Side-chain changes in a minibinder against a hemerythrin-like protein

The target was a hemerythrin-like domain-containing protein from the Rhizobium/Agrobacterium group: MNIFDLLNDSARPKAPAIPGATPADRIAGKRLALIHKMHLEAIDETKAVMEKVEAGQAGSDQLADKIASLEMMSNYAKFGNLCGRECEYLNYHHTAEDRQIFPILHQNGSDGLKRVIERLGEEHVVIHELLVELAEDAAAIRTQPEPETFSQARETFVLLDQVVRSHFGYEQTELEEALGYYNAL

The starting design was a minibinder of 68 residues: SDLEDLKRRFDPDNITQDDLPELQREFFEFFREQDRRGEDDPELIRRFLRFIFDMIEKYFEQRDERNR

A model of the two together, with the target as the first chain:
């Protein structure tokens, strides 16, 4: 599985509806969506800093006064800090799912749900590899806050943003009732 | 216990924007500690997750109420 498979929803397995699931069982699925919203708001904060840096690059004279240059370096470092923080948080979010939530669903769920859980676990492996790369890029930009290190971190971050949103959407859709029904969350 | 101490640090009726980074930090530190011990306690993990998710849910509910 490569990173771009996470943007292709058509190849993802689907879980059948759970016989006997109630509207109350979907309340736990909404809690998962709120956790994901917290992560996406943090990603949106990071993206806002990225856009501020991009706007400063476009509007500034590259031979510009020293103050503008120092502000740009400060914004590069801020972007690196936010990326590094997000890598840690997303990694442990997926760790909690892999250790506690997914085993319960895999052990108790239908064959279709087991395939969804296995696919989500595979997606976590791929996302983890991207988080390792972004953490390295973030460290580089914090050490050398320059256009080249920013550009590398930005490319990795933009891919992470797309992939995490697709992954969260798939997970929320397929686990909507299962989390509550199996008391996994 | 650490979980009971954590519960005392948050007011479930007033989870603010300043509390959210602290909840994220506690989430991170909890799993770092589980890694360090090398043993998982499934019941403790379940109770911790329920607490963190409850607080995050209350934050969004209270934020949505303030924004009405």
């Amino acid at each position: 599985m490569n990173i771009f498979d996470l943007l292709n929803d058509s190849a993802r397995p689907k879980a059948p509806a759970i016989p006997g699931a109630t509207p109350a069982d979907r309340i736990a699925g909404k809690r998962l969506a709120l956790i994901h919203k917290m992560h996406l708001e943090a990603i949106d904060e990071t993206k806002a800093v990225m856009e501020k840096v991009e706007a400063g690059q476009a509007g500034s004279d590259q031979l510009a006064d020293k103050i503008a240059s120092l502000e740009m370096m400060s914004n590069y470092a801020k972007f690196g800090n936010l990326c590094g923080r997000e890598c840690e948080y997303l990694n442990y979010h997926h760790t909690a799912e892999d250790r506690q939530i997914f085993p319960i669903l895999h052990q108790n769920g239908s064959d279709g749900l087991k395939r969804v859980i296995e696919r989500l676990g595979e997606e976590h492996v791929v996302i983890h590899e991207l988080l390792v790369e972004l953490a390295e890029d973030a460290a580089a930009i914090r050490t050398q806050p320059e256009p080249e290190t920013f550009s590398q971190a930005r490319e990795t971050f933009v891919l992470l943003d797309q992939v995490v949103r697709s992954h969260f959407g798939y997970e929320q859709t397929e686990l909507e009732e299962a989390l509550g029904y199996y008391n996994a969350l | 216990s650490d979980l009971e101490d954590l519960k005392r640090r948050f007011d479930p009726d007033n989870i603010t924007q300043d509390d959210l980074p602290e909840l994220q930090r506690e989430f991170f530190e909890f799993f770092r500690e589980q890694d360090r011990r090398g043993e998982d306690d499934p019941e403790l993990i379940r109770r911790f997750l329920r607490f963190i998710f409850d607080m995050i849910e209350k934050y969004f509910e209270q934020r949505d109420e303030r924004n009405r």

The site was mostly helical. It included one stretch of the target from R31 to E41, another from E88 to I104, and the loop residues N183, A184 and L185. All structures and effects here came from a structure prediction model, and real binding may differ. Each mutant was compared with the reference, meaning the best design up to that point. The first reference was the starting design, which the model could not place on the target with confidence.

Once the binder acquired L20V, the complex was predicted to be more stable. The binder now had a credible pose, with V20, in its second helix, resting against target M38. Valine is a compact hydrophobic partner for methionine, but without an earlier pose to compare, its advantage over leucine was unclear. This mutant became the reference.

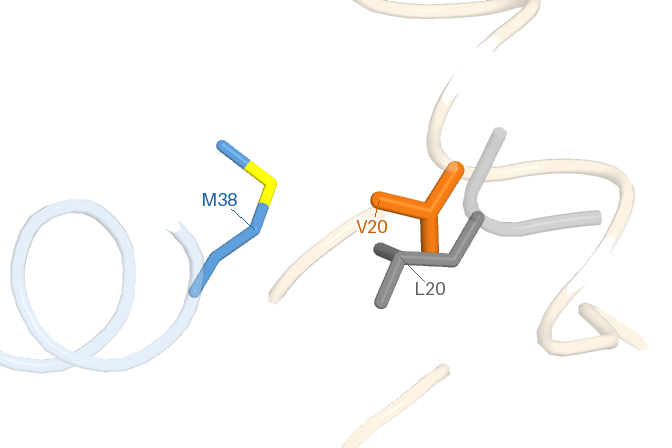
Binder substitution L20V beside target M38, with the old side chain in gray, the new one in orange and target residues in blue. Here and below, any dashes link polar atoms that lie close in one sampled model; some don't hold up in repeat predictions, and the text doesn't count them.

With F60L, the modelled association deteriorated. F60, in the binder's third helix, had lain against target L34, K37, M38 and E41, and with leucine the pose became uncertain. A broad ring probably covered this patch, including the carbon stems of its charged residues, better than a smaller side chain could. F60 stayed.

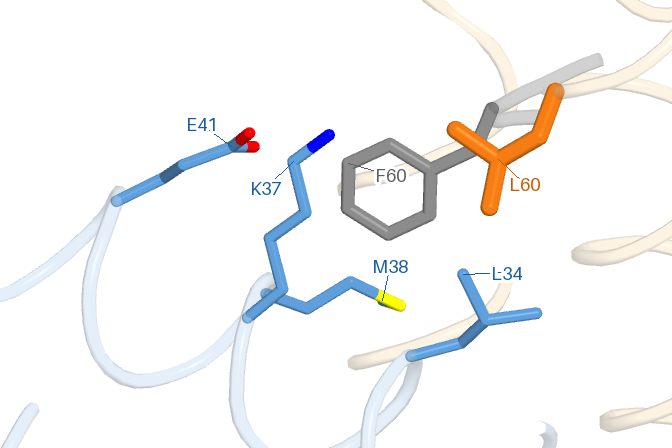
Binder F60L with target L34, K37, M38 and E41.

For predicted binding, F28D was strongly detrimental. F28, in the second helix, had packed against target Y92, whereas the mutant had no reliable placement. Aspartate is costly to shield from water and probably made a poor partner for the tyrosine ring. It was discarded.

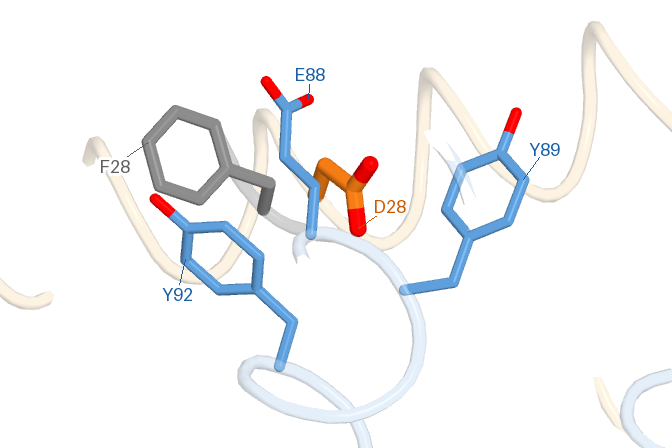
Binder F28D with target E88, Y89 and Y92.

With D2L and I52H installed, the design was expected to be a far superior binder. Position 2, in the first helix, had no consistent contact before or after. In the third helix, I52 had none either, and H52 only grazed target I35 and M38. Elsewhere, binder F53 gained packing on target L32, and binder E57 on target R31. The third helix may have seated better, though neither substitution could be credited alone. Both entered the reference.

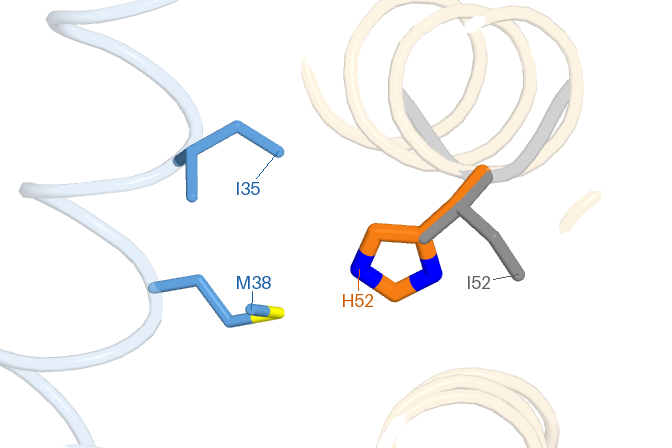
Binder I52H with target I35 and M38.

Under P42D and R46Q, the computed interaction was severely undermined. Both sat early in the third helix, where P42 had brushed target Q100, and R46 had brushed Q100 and N183. Such light contacts did not explain why the mutant lost its pose. The pair made the binder more negative and removed a proline that may have shaped the start of the helix. Neither was kept.

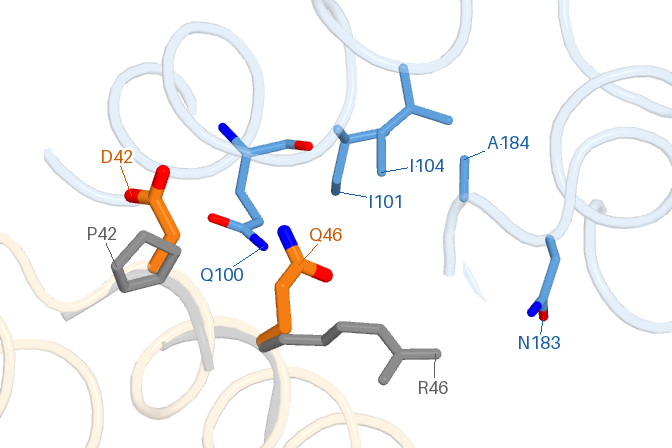
Binder R46Q and P42D, laid onto the earlier design's pose, with target Q100, I101, I104, N183 and A184.

R50A with E57K amounted to a large downgrade in predicted binding. Binder E57 had packed on target R31 and L34 and formed a salt bridge with R31, while K57 kept only L34. R50 had lightly touched target R31, N183 and L185, and A50 retained just the touch on R31. Binder L49 gained target I101, but binder F53 lost L32. Placing a positive charge beside R31 was a plausible cause, although the alanine may have contributed. The reference stood.

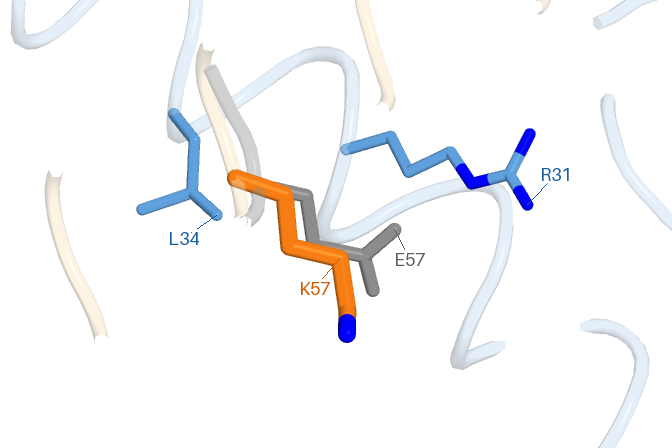
Binder E57K with target R31 and L34.

When the binder acquired F60Y, the modelled complex was about as stable as before. Tyrosine preserved the packing on target L34, K37, M38 and E41, and added hydrogen bonds to E41 and the M38 backbone. These bonds may only have repaid the cost of taking the hydroxyl out of water. Phenylalanine was retained.

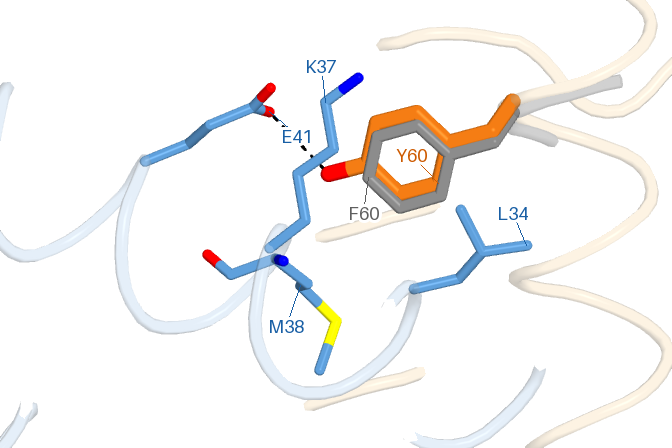
Binder F60Y with target L34, K37, M38 and E41.

With I45L and F60L, the predicted association deteriorated sharply. In the third helix, L45 kept isoleucine's contact with target Q100 and added R99, but L60 held only L34, giving up K37, M38 and E41. Binder F31 gained target T95, while binder F27 lost H93. Since F60L had already done harm alone, the missing ring was the likelier culprit. Both substitutions were dropped.

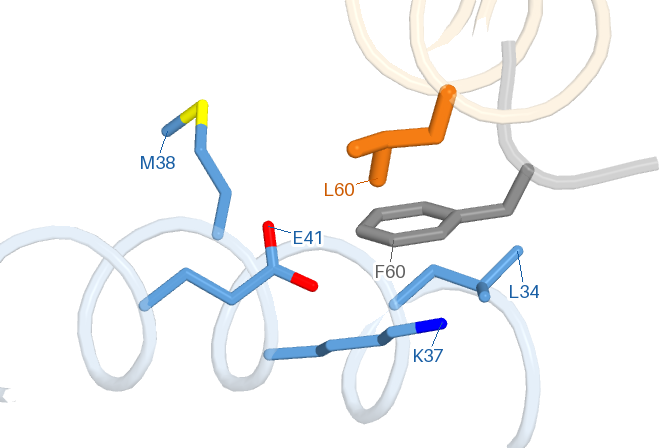
Binder F60L with target L34, K37, M38 and E41.

For binding in the model, F27L with D35N was detrimental. Both lay in the second helix. F27 had packed on target Y92 and H93, whereas L27 made no lasting contact. D35 had formed a hydrogen bond with target Y92 and a salt bridge with R99, and neutral N35 kept only a hydrogen bond to R99. Binder F28 also lost target Y89. Either reduced packing or the missing charge could have been responsible, and the mutant was set aside.

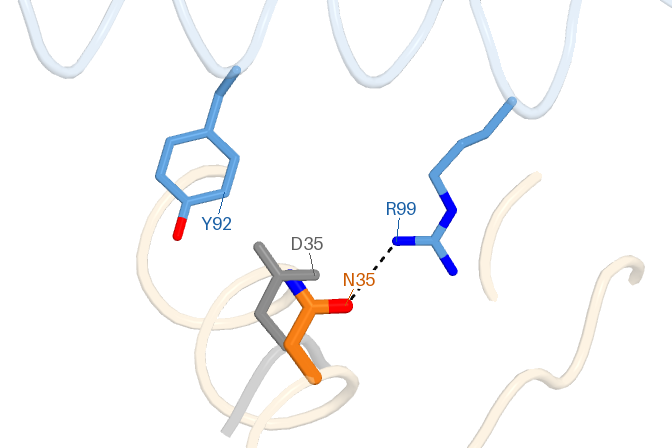
Binder D35N with target Y92 and R99.

With F31L and F53Y installed, the design was predicted to be a superior binder. In the second helix, L31 stayed on target Y92 but gave up phenylalanine's contact with A96. In the third, Y53 packed on target R31, L32, I35 and L185, just as F53 had. Binder L49 moved from target A96 to I101, and binder F27 left Y92 and H93. The helices seemed to have resettled, but the contacts did not account for the gain or assign it to either substitution. Both were carried forward.

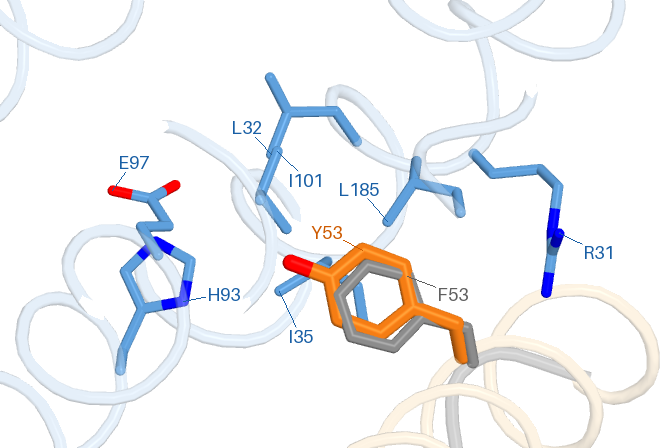
Binder F53Y with target R31, L32, I35, H93, E97, I101 and L185.

Under I56V, the computed interaction was badly undermined. In the third helix, V56 touched target I35 and M38 as I56 had, and the only loss was the distant hydrogen bond from binder D35 to target Y92. This hardly explained so large an effect. Valine is one carbon smaller and may have filled the hydrophobic patch less snugly. I56 remained.

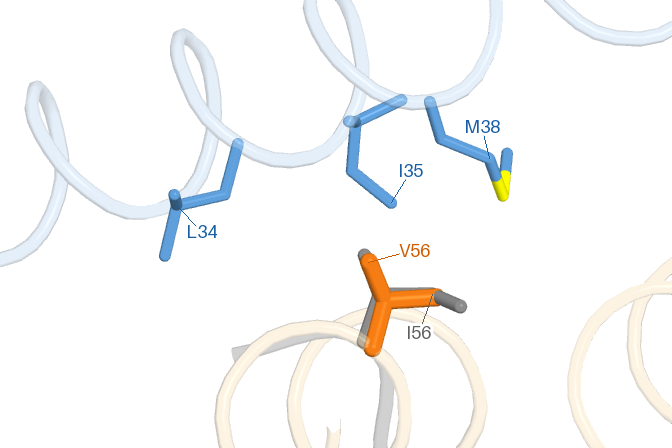
Binder I56V with target L34, I35 and M38.

R46I counted as a downgrade in predicted binding. In this reference, binder R46 made hydrogen bonds to the backbone of target N183 and A184. Isoleucine cannot make such bonds with its side chain and packed on Q100 instead, while binder L49 regained target A96. The exposed loop backbone apparently suited a polar neighbor better, and arginine was kept.

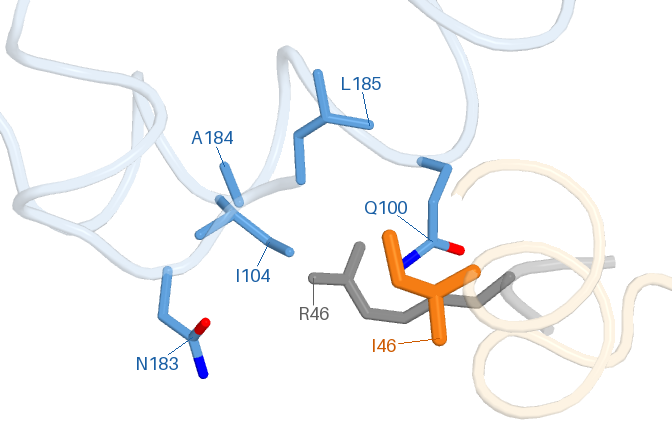
Binder R46I with target Q100, I104, N183, A184 and L185.

Once the binder acquired F27V and E57K, the complex was expected to be much less stable. Binder F27 had been resting on target A96, and E57 on L34 and R31, with its salt bridge to the arginine. No dependable pose remained. A second heavy loss involving E57K strengthened the suspicion of charge repulsion, but the smaller residue at 27 may have mattered too. Neither was adopted.

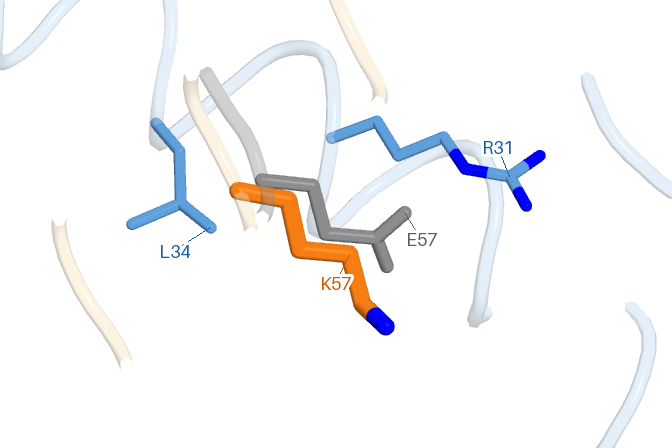
Binder E57K with target R31 and L34.

With Y53N, the modelled association deteriorated greatly. Binder Y53 had spanned target R31, L32, I35 and L185, and with asparagine the model could no longer settle on a pose. A short polar amide probably could not replace the ring on this largely hydrophobic surface. Y53 stayed.

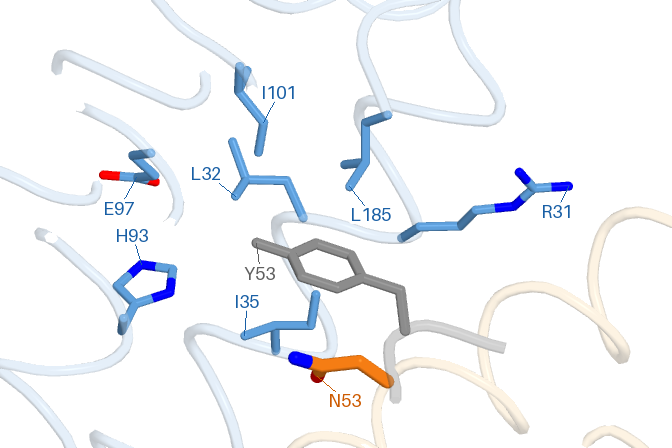
Binder Y53N with target R31, L32, I35, H93, E97, I101 and L185.

For predicted binding, Q24L with F60Y was strongly detrimental. Q24, in the second helix, had packed on target M38 and Y89, and F60 had covered its usual patch from L34 to E41. The mutant's placement was uncertain. Because F60Y alone had been neutral, albeit in an earlier reference, suspicion fell on Q24L. Branched leucine may have fitted poorly where a slender, polar glutamine had sat. The pair was rejected.

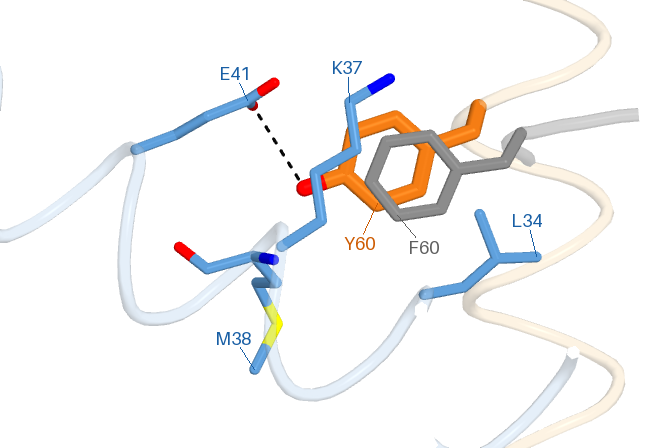
Binder F60Y with target L34, K37, M38 and E41.

With R46Q installed, the design was expected to be a roughly equivalent binder. Glutamine gave up the backbone hydrogen bonds to target N183 and A184, and lay only loosely against those residues, Q100 and I104. The bonds were thus dispensable, so the trouble with R46I may have been its hydrophobic, branched side chain. The result also pointed toward P42D in the earlier double mutant, although the reference had since changed. R46 was retained.

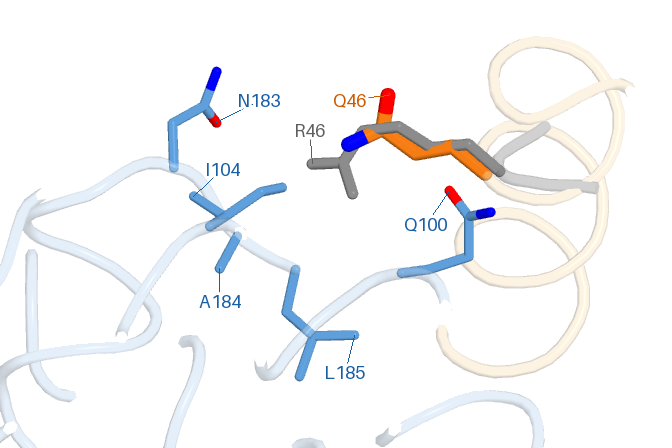
Binder R46Q with target Q100, I104, N183, A184 and L185.

Under L31V, the computed interaction was undermined. V31 still packed on target Y92, but binder D35 lost its hydrogen bond to that tyrosine. Valine is shorter than leucine and less favorable in a helix, and either property might have loosened the fit. Leucine stayed.

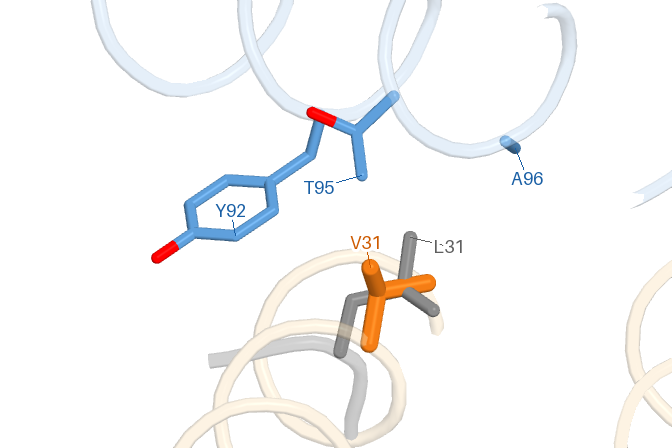
Binder L31V with target Y92, T95 and A96.

F28V with I45A amounted to an upgrade in predicted binding. Though smaller, V28 kept the packing on target E88, Y89 and Y92, and A45 kept that on Q100. Binder R32 gained a salt bridge with target E88. Binder D35 again lost its hydrogen bond to Y92, which was therefore not essential. Less bulk may have let the helices sit closer, but the two contributions could not be separated. Both were kept.

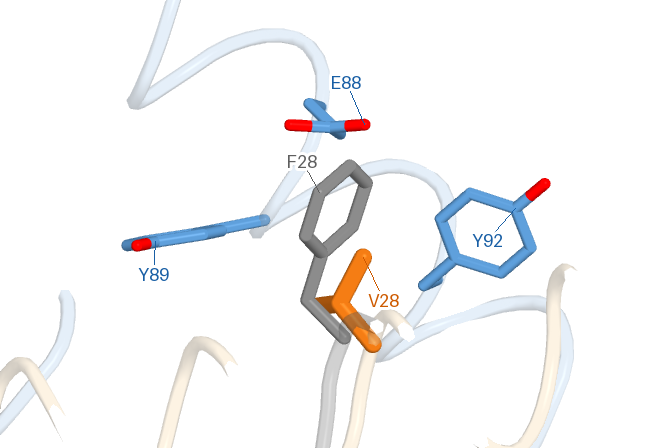
Binder F28V with target E88, Y89 and Y92.

That mutant was the best design overall, with a confidently modelled interface and far better predicted binding than the start. It carried D2L, L20V, F28V, F31L, I45A, I52H and F53Y: SLLEDLKRRFDPDNITQDDVPELQREFVEFLREQDRRGEDDPELARRFLRFHYDMIEKYFEQRDERNR

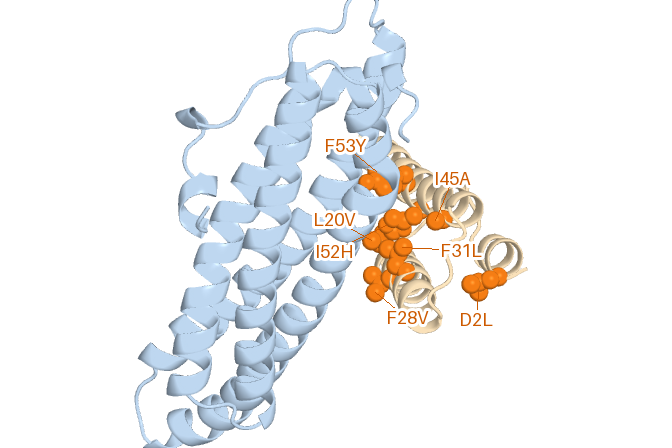
The final complex, with the target in pale blue, the binder in pale orange and the side chains that differ from the start as orange spheres.

Taken together, the predictions favored a binder whose third helix covered the target's L32, L34, I35 and M38 with large hydrophobic side chains. That meant an aromatic ring at binder position 53, isoleucine at 56, and phenylalanine or tyrosine at 60. On the second helix, they favored moderately sized hydrophobic residues against target Y89 and Y92, with valine sufficient at 28 and leucine preferred to valine at 31. Valine at 20 suited target M38. Q24 and F27 seemed worth keeping, though each was changed only alongside another residue.

Around this packing, the favored design matched the target's charges. Binder D54 and E57 paired with target R31, binder D35 with R99, binder R32 with E88, and binder R63 with E41, despite also lying near the like-charged K37. Only 35 and 57 were varied, and never alone. Toward the target's terminal loop, a polar arginine or glutamine served at binder position 46, and R50 made hydrogen bonds to N183 and the L185 backbone.

The predictions disfavored shrinking binder positions 53, 56 or 60, placing aspartate at 28 or isoleucine at 46, and, less certainly, introducing lysine at 57, leucine at 24 or aspartate at 42. Extra hydrogen bonds did not guarantee a gain, and preserving the hydrophobic fit appeared to matter more.